Designing a minibinder against a YhcH/YjgK/YiaL family protein

The target, a YhcH/YjgK/YiaL family protein from Bacillota: MIFDSIRNKENYREYETLYTVLCYLEGLHQGELPQPNTVIAENKIFCNPVSFTSKPEEACIYEAHKKYIDLHYIVSGKERIATADVRSLDETVPYDADKDIGFYKGRASGHSLLKPGDFMVCYPSDAHMVAMMEDKPEKIEKVVVKISVQ

The starting binder, 65 residues long: QELISERTMRERLVEFVRRFSGLKNAAAFVYAVLGIDDDDDDREVSEEEFREEMEALEDYLEARQ

The predicted pose of the binder on its target:
């Protein structure tokens, strides 16, 4: 798992795929969201805008993916994301290959508070519980980038 | 006018999740999010409570796309 600010994108110059994504996100105007299903790199990288109201942790469960790496980038609002190694959790919903998603429950390894300009990279081994509020429900706008593992 | 059983509400929520998300295991998803405790399936549920639960599931599914 990687948690950082887009202000530090230059630390990732040698991670070509991540750096490409961060350069794209930096090119967005303030408050701008991409169109649905925007292709950043053909057959490799695409993204979607996501908008929702944050929830208490009790209303959330862990998810993990096998075909894609997730990058979560906050445009407005603040989102809490909990992470854990997927092997340390109990599978509660079997993996769905068509949707590339499985669901899990268990103990977090850590929590991160993402603010506008922050991003988190979740590899297939990084189970993540998303959409959590800091203190109270808040409207969140973010970009979810999918990076093919192949 | 507006009372249904908890069992009926769960069945309707599962059908909603299946149609909205296309998840193969929609029932397991609903149980995981709402809890798996031994509820009184005959507990009466208002239309407002059902609507609130459906909106919460919809918002959660949207947050994950």

The site combines target strand residues, including F52, T53, T92, V93 and F103, with loops carrying K55, C60, I61 and the stretch from P94 to I101. The binder meets it with the end of helix 1, the following loop, and helices 2 and 3. All structures and outcomes here come from a prediction model, and nothing is measured in an assay. Each round is compared with the parent sequence, the best design so far.

What does D59W do in binder helix 3, where the aspartate only grazes target F52 and K55? The variant is superior by the score and becomes the parent sequence. W59 hydrogen-bonds to the backbone of target T53 and lies against K55, C60 and A131, so its broad ring probably covers surface that aspartate leaves open. Elsewhere, binder Q65 gains hydrogen bonds to target E63 and H72, while binder L23, F29 and V33 lose some packing.

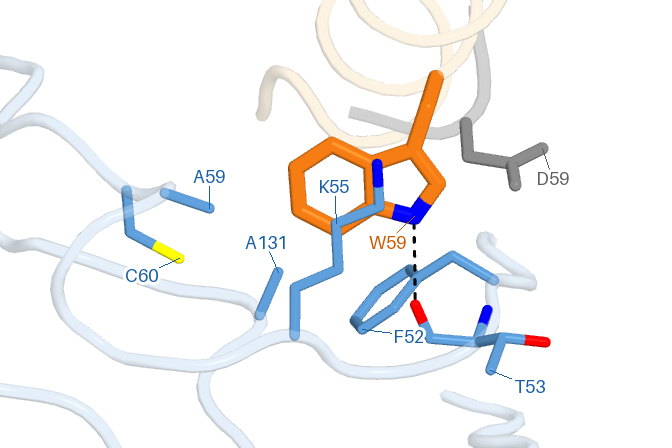
D59W beside target F52, T53, K55, C60 and A131, with the old side chain gray, the new one orange and target residues blue. The close-ups each come from a single predicted structure, whose polar contacts are dashed; some don't hold up in repeat predictions, and the text doesn't count them.

How does D37G+W59D fare? Binder D37 is a loop residue with no steady target contact, while W59 holds the patch around target T53 and C60. The result is expected to be a far weaker binder, and the model cannot place it reliably. Losing the ring may matter, as may a floppier loop, but this pair cannot separate the two.

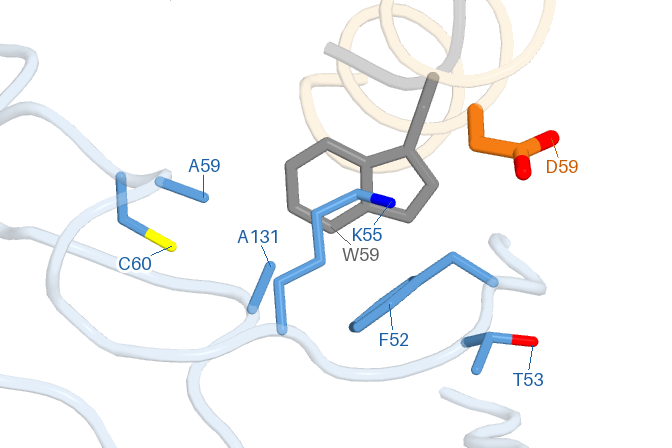
W59D with target F52, T53, K55, C60 and A131.

Can A63D replace the helix 3 alanine that rests on target F52? By the score it is inferior, and its position on the target is uncertain. A carboxylate beside an aromatic ring would give up water with little in return, which may explain the loss.

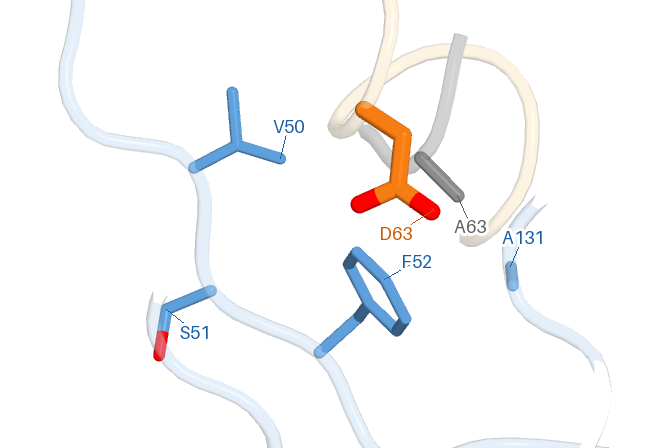
A63D, laid onto the earlier design's pose, with target V50, S51, F52 and A131.

What about N25Q+E62K? Binder N25 sits in the loop against target P94, and E62 in helix 3 just brushes target V50. This design is far inferior by the score, with no dependable binding pose. Either the longer amide or the charge reversal could be responsible.

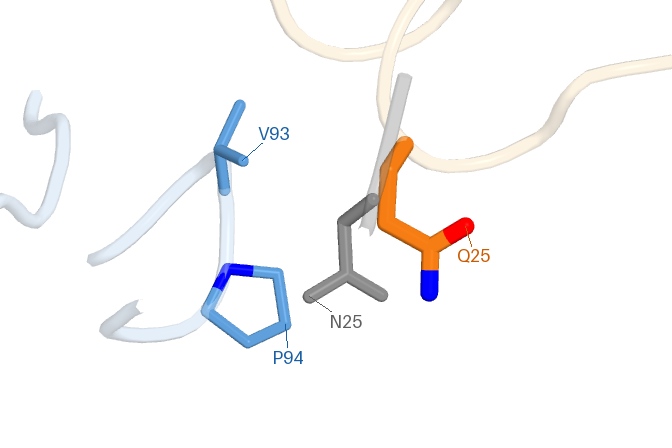
N25Q with target V93 and P94.

Does the side chain matter in S21R, given that this helix 1 serine hydrogen-bonds to target K99 through the backbone? A much weaker binder is expected, and no convincing complex forms in the model. Arginine has the same backbone atoms, so its bulk, or its charge near a lysine, may disturb the turn into the loop.

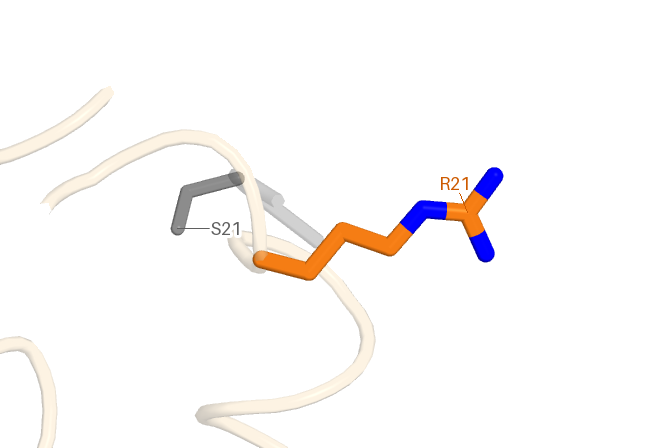
S21R laid onto the earlier design's pose, with no target residue close enough to be drawn.

Now take L23V+E62K: what happens when the loop leucine lying along target K99 is shortened, and the glutamate near target V50 is again reversed? The score puts the variant far below the parent sequence, and its placement is unresolved. Valine may not reach the lysine's hydrocarbon stem, though E62K shares the suspicion.

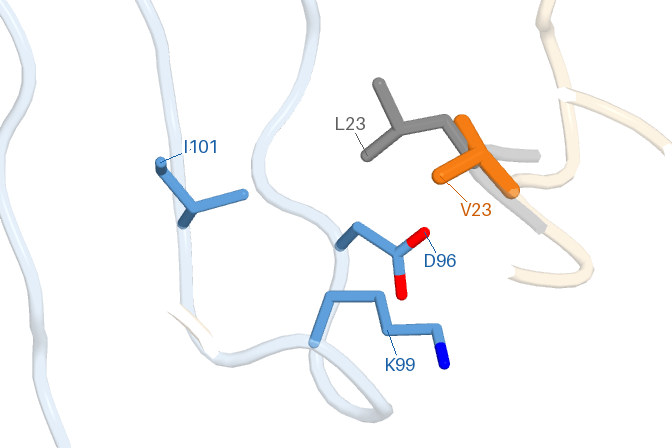
L23V with target D96, K99 and I101.

And L23T alone, at that same contact with target K99? It is expected to bind far more weakly, with no trustworthy pose. This time the loss belongs to position 23. Threonine is shorter, more polar and branched next to the backbone, any of which could spoil the loop's fit.

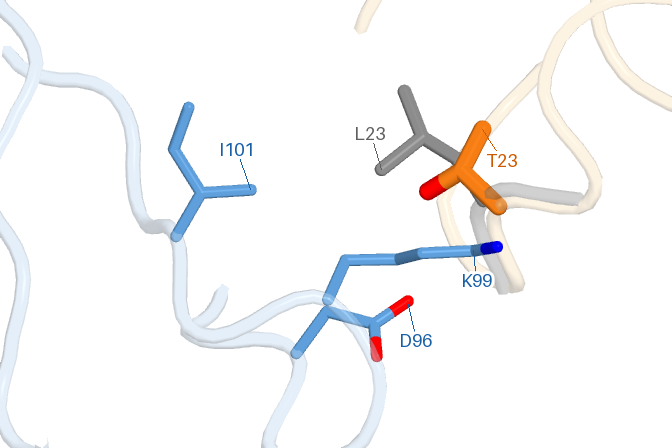
L23T, laid onto the earlier design's pose, with target D96, K99 and I101.

What follows from L23I+Q65N? Besides the leucine on target K99, this alters the binder's terminal glutamine, which touches target V50, V130 and V144 and hydrogen-bonds to E63, H72, K142 and K146. The pair is far inferior by the score and cannot be docked with confidence. Isoleucine keeps leucine's size, so shape may count at 23, but a shortened residue 65 could also miss its partners.

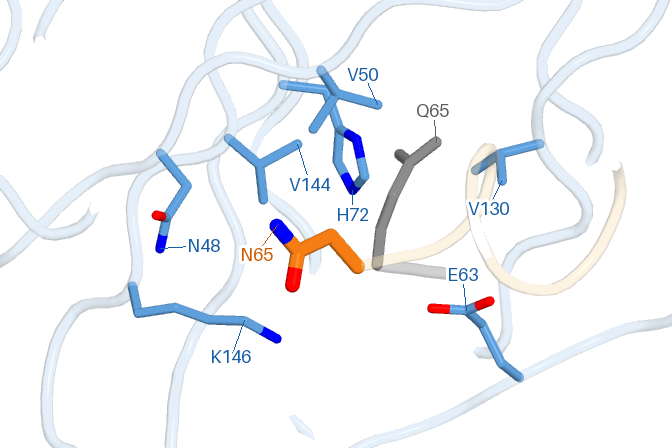
Q65N with target V50, E63, H72, V130, V144 and K146.

Where does V14A+R64I lead? Binder V14 in helix 1 has no steady contact with the target, and R64 in helix 3 leans on target I101 and F103. It leads to a much weaker expected binder, without a settled pose. Alanine might loosen the binder's own core, or isoleucine might fit poorly, and this round cannot say which.

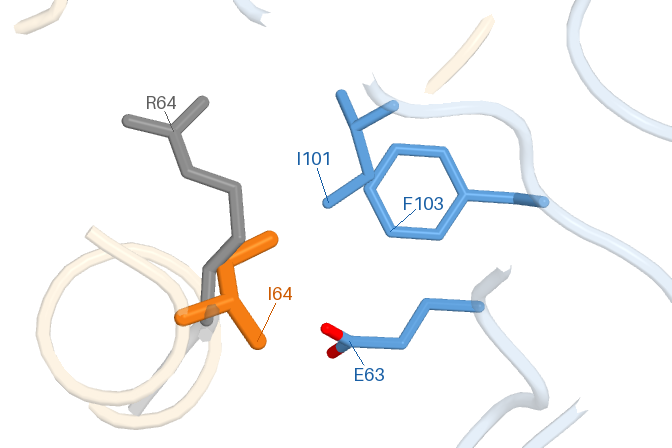
R64I with target E63, I101 and F103.

What do you expect of K24R+R64Q? The loop lysine packs against target D96 and makes a backbone hydrogen bond with it, while the arginine lies on target I101 and F103. The variant is about level by the score, so the parent sequence stays. R24 keeps the hydrogen bond but not the packing, and Q64 keeps both contacts. Position 64 apparently does not need a positive charge.

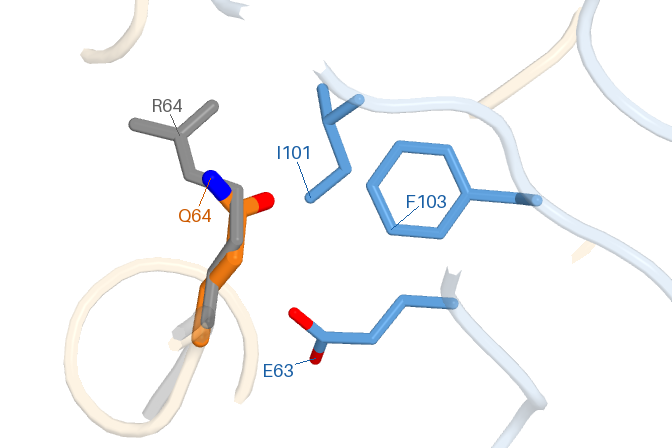
R64Q with target E63, I101 and F103.

How does R10V+W59D compare, pairing a helix 1 arginine that makes no steady target contact with the tryptophan over target K55, C60 and A131? It is inferior by the score. V10 makes no steady contact either, and D59 merely skims target F52 and T53. Binder L23, F29 and V33 recover their packing, while R64 and Q65 lose contacts. The missing ring is the likelier cause, since this largely undoes the first round.

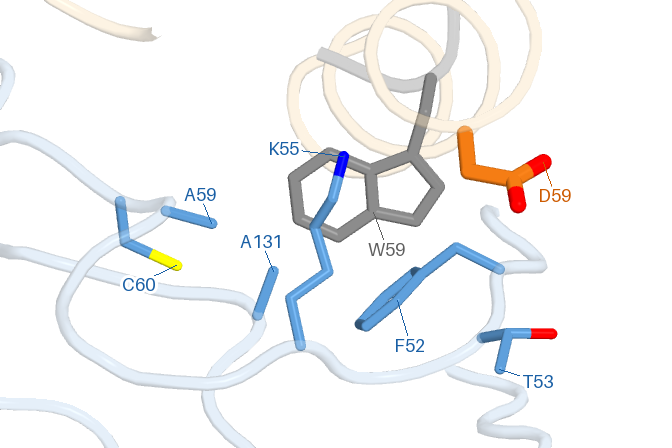
W59D with target F52, T53, K55, C60 and A131.

Is there room for L23R+N25K, at the loop positions touching target K99 and P94 respectively? The design is expected to be a far weaker binder, and the model finds no reliable arrangement. Two long, positive side chains may crowd the loop or repel target K99, though neither is tested separately.

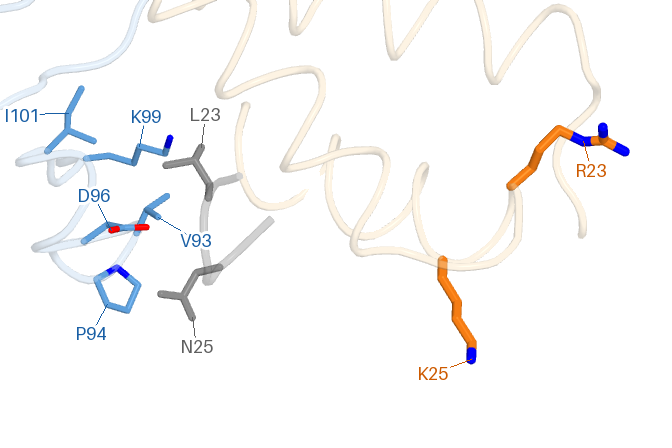
L23R+N25K, laid onto the earlier design's pose, with target V93, P94, D96, K99 and I101.

Would N25V suit the asparagine's contact with target P94? By the score it is far inferior, again with an uncertain pose. Asparagine just before a helix can cap it and support a turn. Such a role would fit the losses with glutamine and lysine too, although those came with other changes.

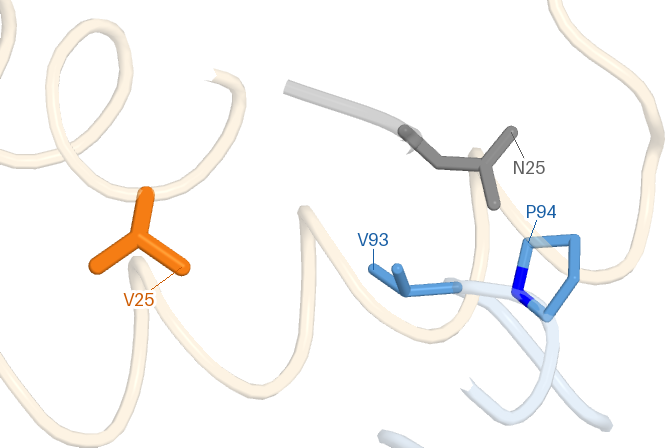
N25V, laid onto the earlier design's pose, with target V93 and P94.

What comes of K24G+W59D, which replaces the lysine on target D96 and the tryptophan bonded to target T53? Expected binding is much weaker, and no pose stands out. The drop exceeds that of R10V+W59D, suggesting that glycine adds a cost, perhaps by making the loop too flexible.

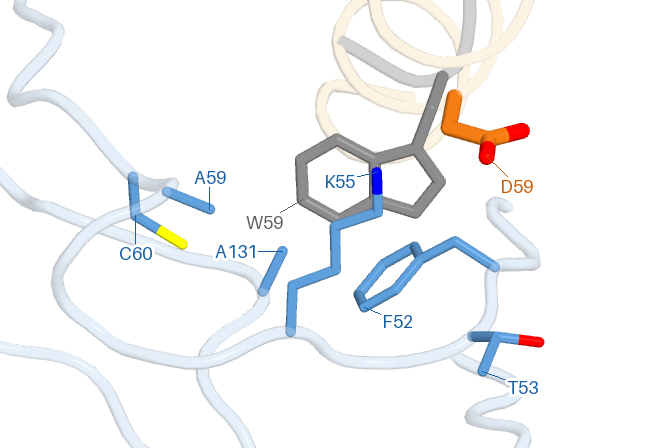
W59D, laid onto the earlier design's pose, with target F52, T53, K55, C60 and A131.

What of G22N, at a loop glycine that only lightly touches target D96 and K99? This single change is far inferior by the score and leaves the binder's placement in doubt. The sparse contacts do not explain it. The loop may need glycine's backbone freedom, or simply lack space for a side chain.

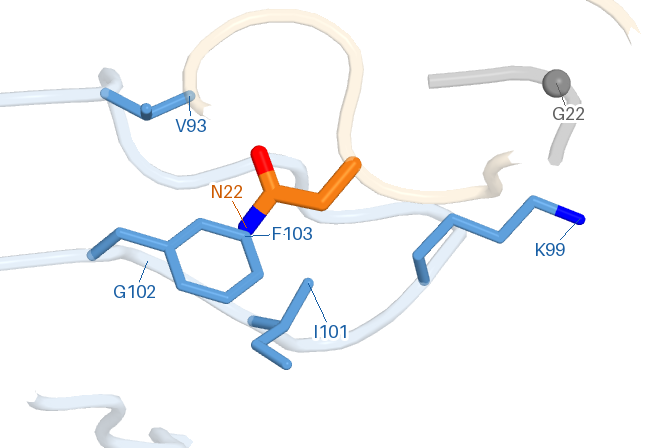
G22N, laid onto the earlier design's pose, with target V93, K99, I101, G102 and F103.

How will A32S+R64I turn out? Binder A32 in helix 2 makes glancing contact with target I61, T92 and V93, and R64 rests on target I101 and F103. The variant is expected to be a stronger binder and becomes the parent sequence. S32 hydrogen-bonds to target T92 and, through the backbone, to K105, while I64 packs against target E63 and F103. Binder V33 regains target I61, though Q65 loses its bonds to target E63 and H72. A small hydroxyl beside threonine and a hydrocarbon beside phenylalanine both make sense, but neither can take sole credit. Since I64 is tolerated here, V14A looks the likelier cause of the V14A+R64I loss.

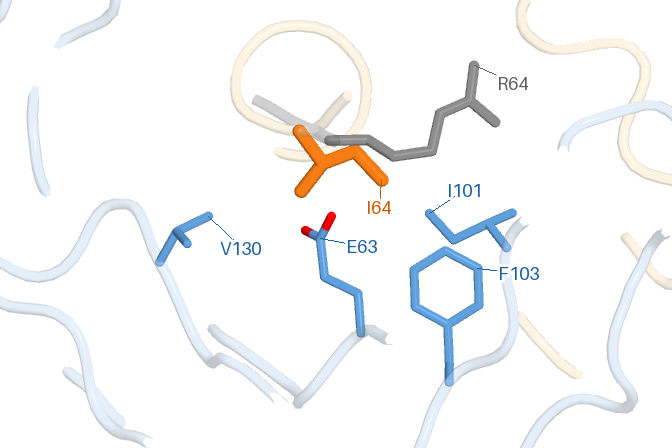
R64I with target E63, I101, F103 and V130.

What does V33L+E53R bring? Binder V33 in helix 2 touches target I61, whereas E53 in helix 3 has no steady partner on the target. The pair is superior by the score, and both changes enter the parent sequence. L33 reaches target C60 as well as I61, R53 still makes no steady contact, and binder Q65 leaves target V50. Leucine's longer reach is a plausible explanation, but an indirect effect of the charge reversal remains possible.

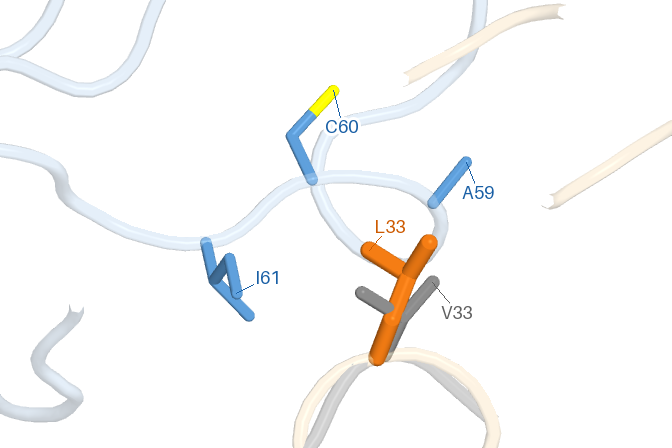
V33L with target A59, C60 and I61.

What does W59D do on its own, now that the tryptophan covers target K55, A59, C60 and A131 and bonds to the T53 backbone? A weaker binder is expected, so W59 stays. D59 keeps the hydrogen bond, touches target F52 and forms a salt bridge with K55. Binder Y60 shifts its packing from target I61 to K55 and A131, and Q65 gains a backbone bond to target K146. An exposed charge pair seems not to repay the loss of broad ring packing.

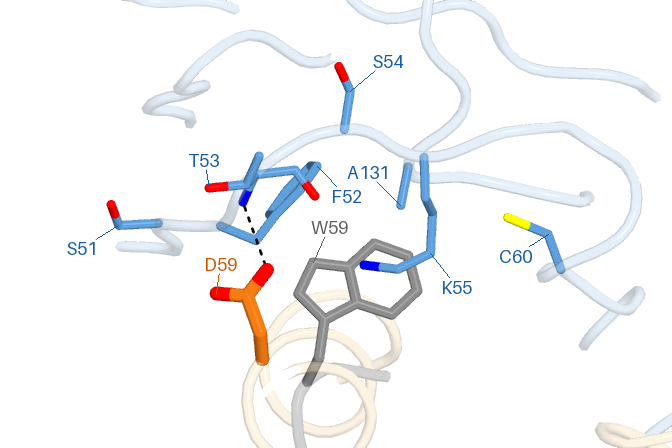
W59D with target F52, T53, K55, C60 and A131.

The best design overall carries A32S+V33L+E53R+D59W+R64I. It is far superior to the start by the score, and its predicted interface is confident.

Its sequence: QELISERTMRERLVEFVRRFSGLKNAAAFVYSLLGIDDDDDDREVSEEEFRERMEALEWYLEAIQ

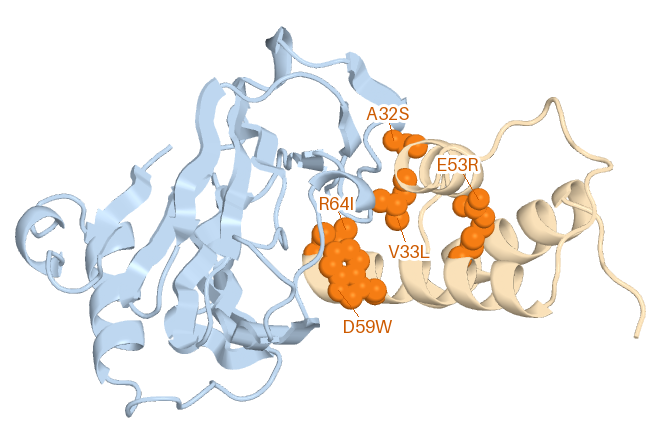
The whole final complex, with the target pale blue, the binder pale orange and side chains that differ from the start as orange spheres.

What does this target want from a binder? The predictions favor tryptophan at binder position 59, bonding to target T53 and covering K55, A59, C60 and A131, and this is the best-supported gain. They favor nonpolar packing around target C60, I61 and F103, supplied by binder F29, L33, Y60 and I64, with a small alanine at 63 against target F52. Serine at 32 offers a hydrogen bond to target T92. The evidence for S32, L33 and I64 comes only from pairs, and position 64 also appears to accept arginine or glutamine.

The predictions also favor keeping the binder's S21, G22, L23 and N25, which line the target loop from P94 to K99, with lysine or arginine at 24 beside target D96. The things to avoid are reshaping that stretch, placing aspartate at binder 59 or 63 and, less certainly, trimming binder V14 or reversing the charge of E62.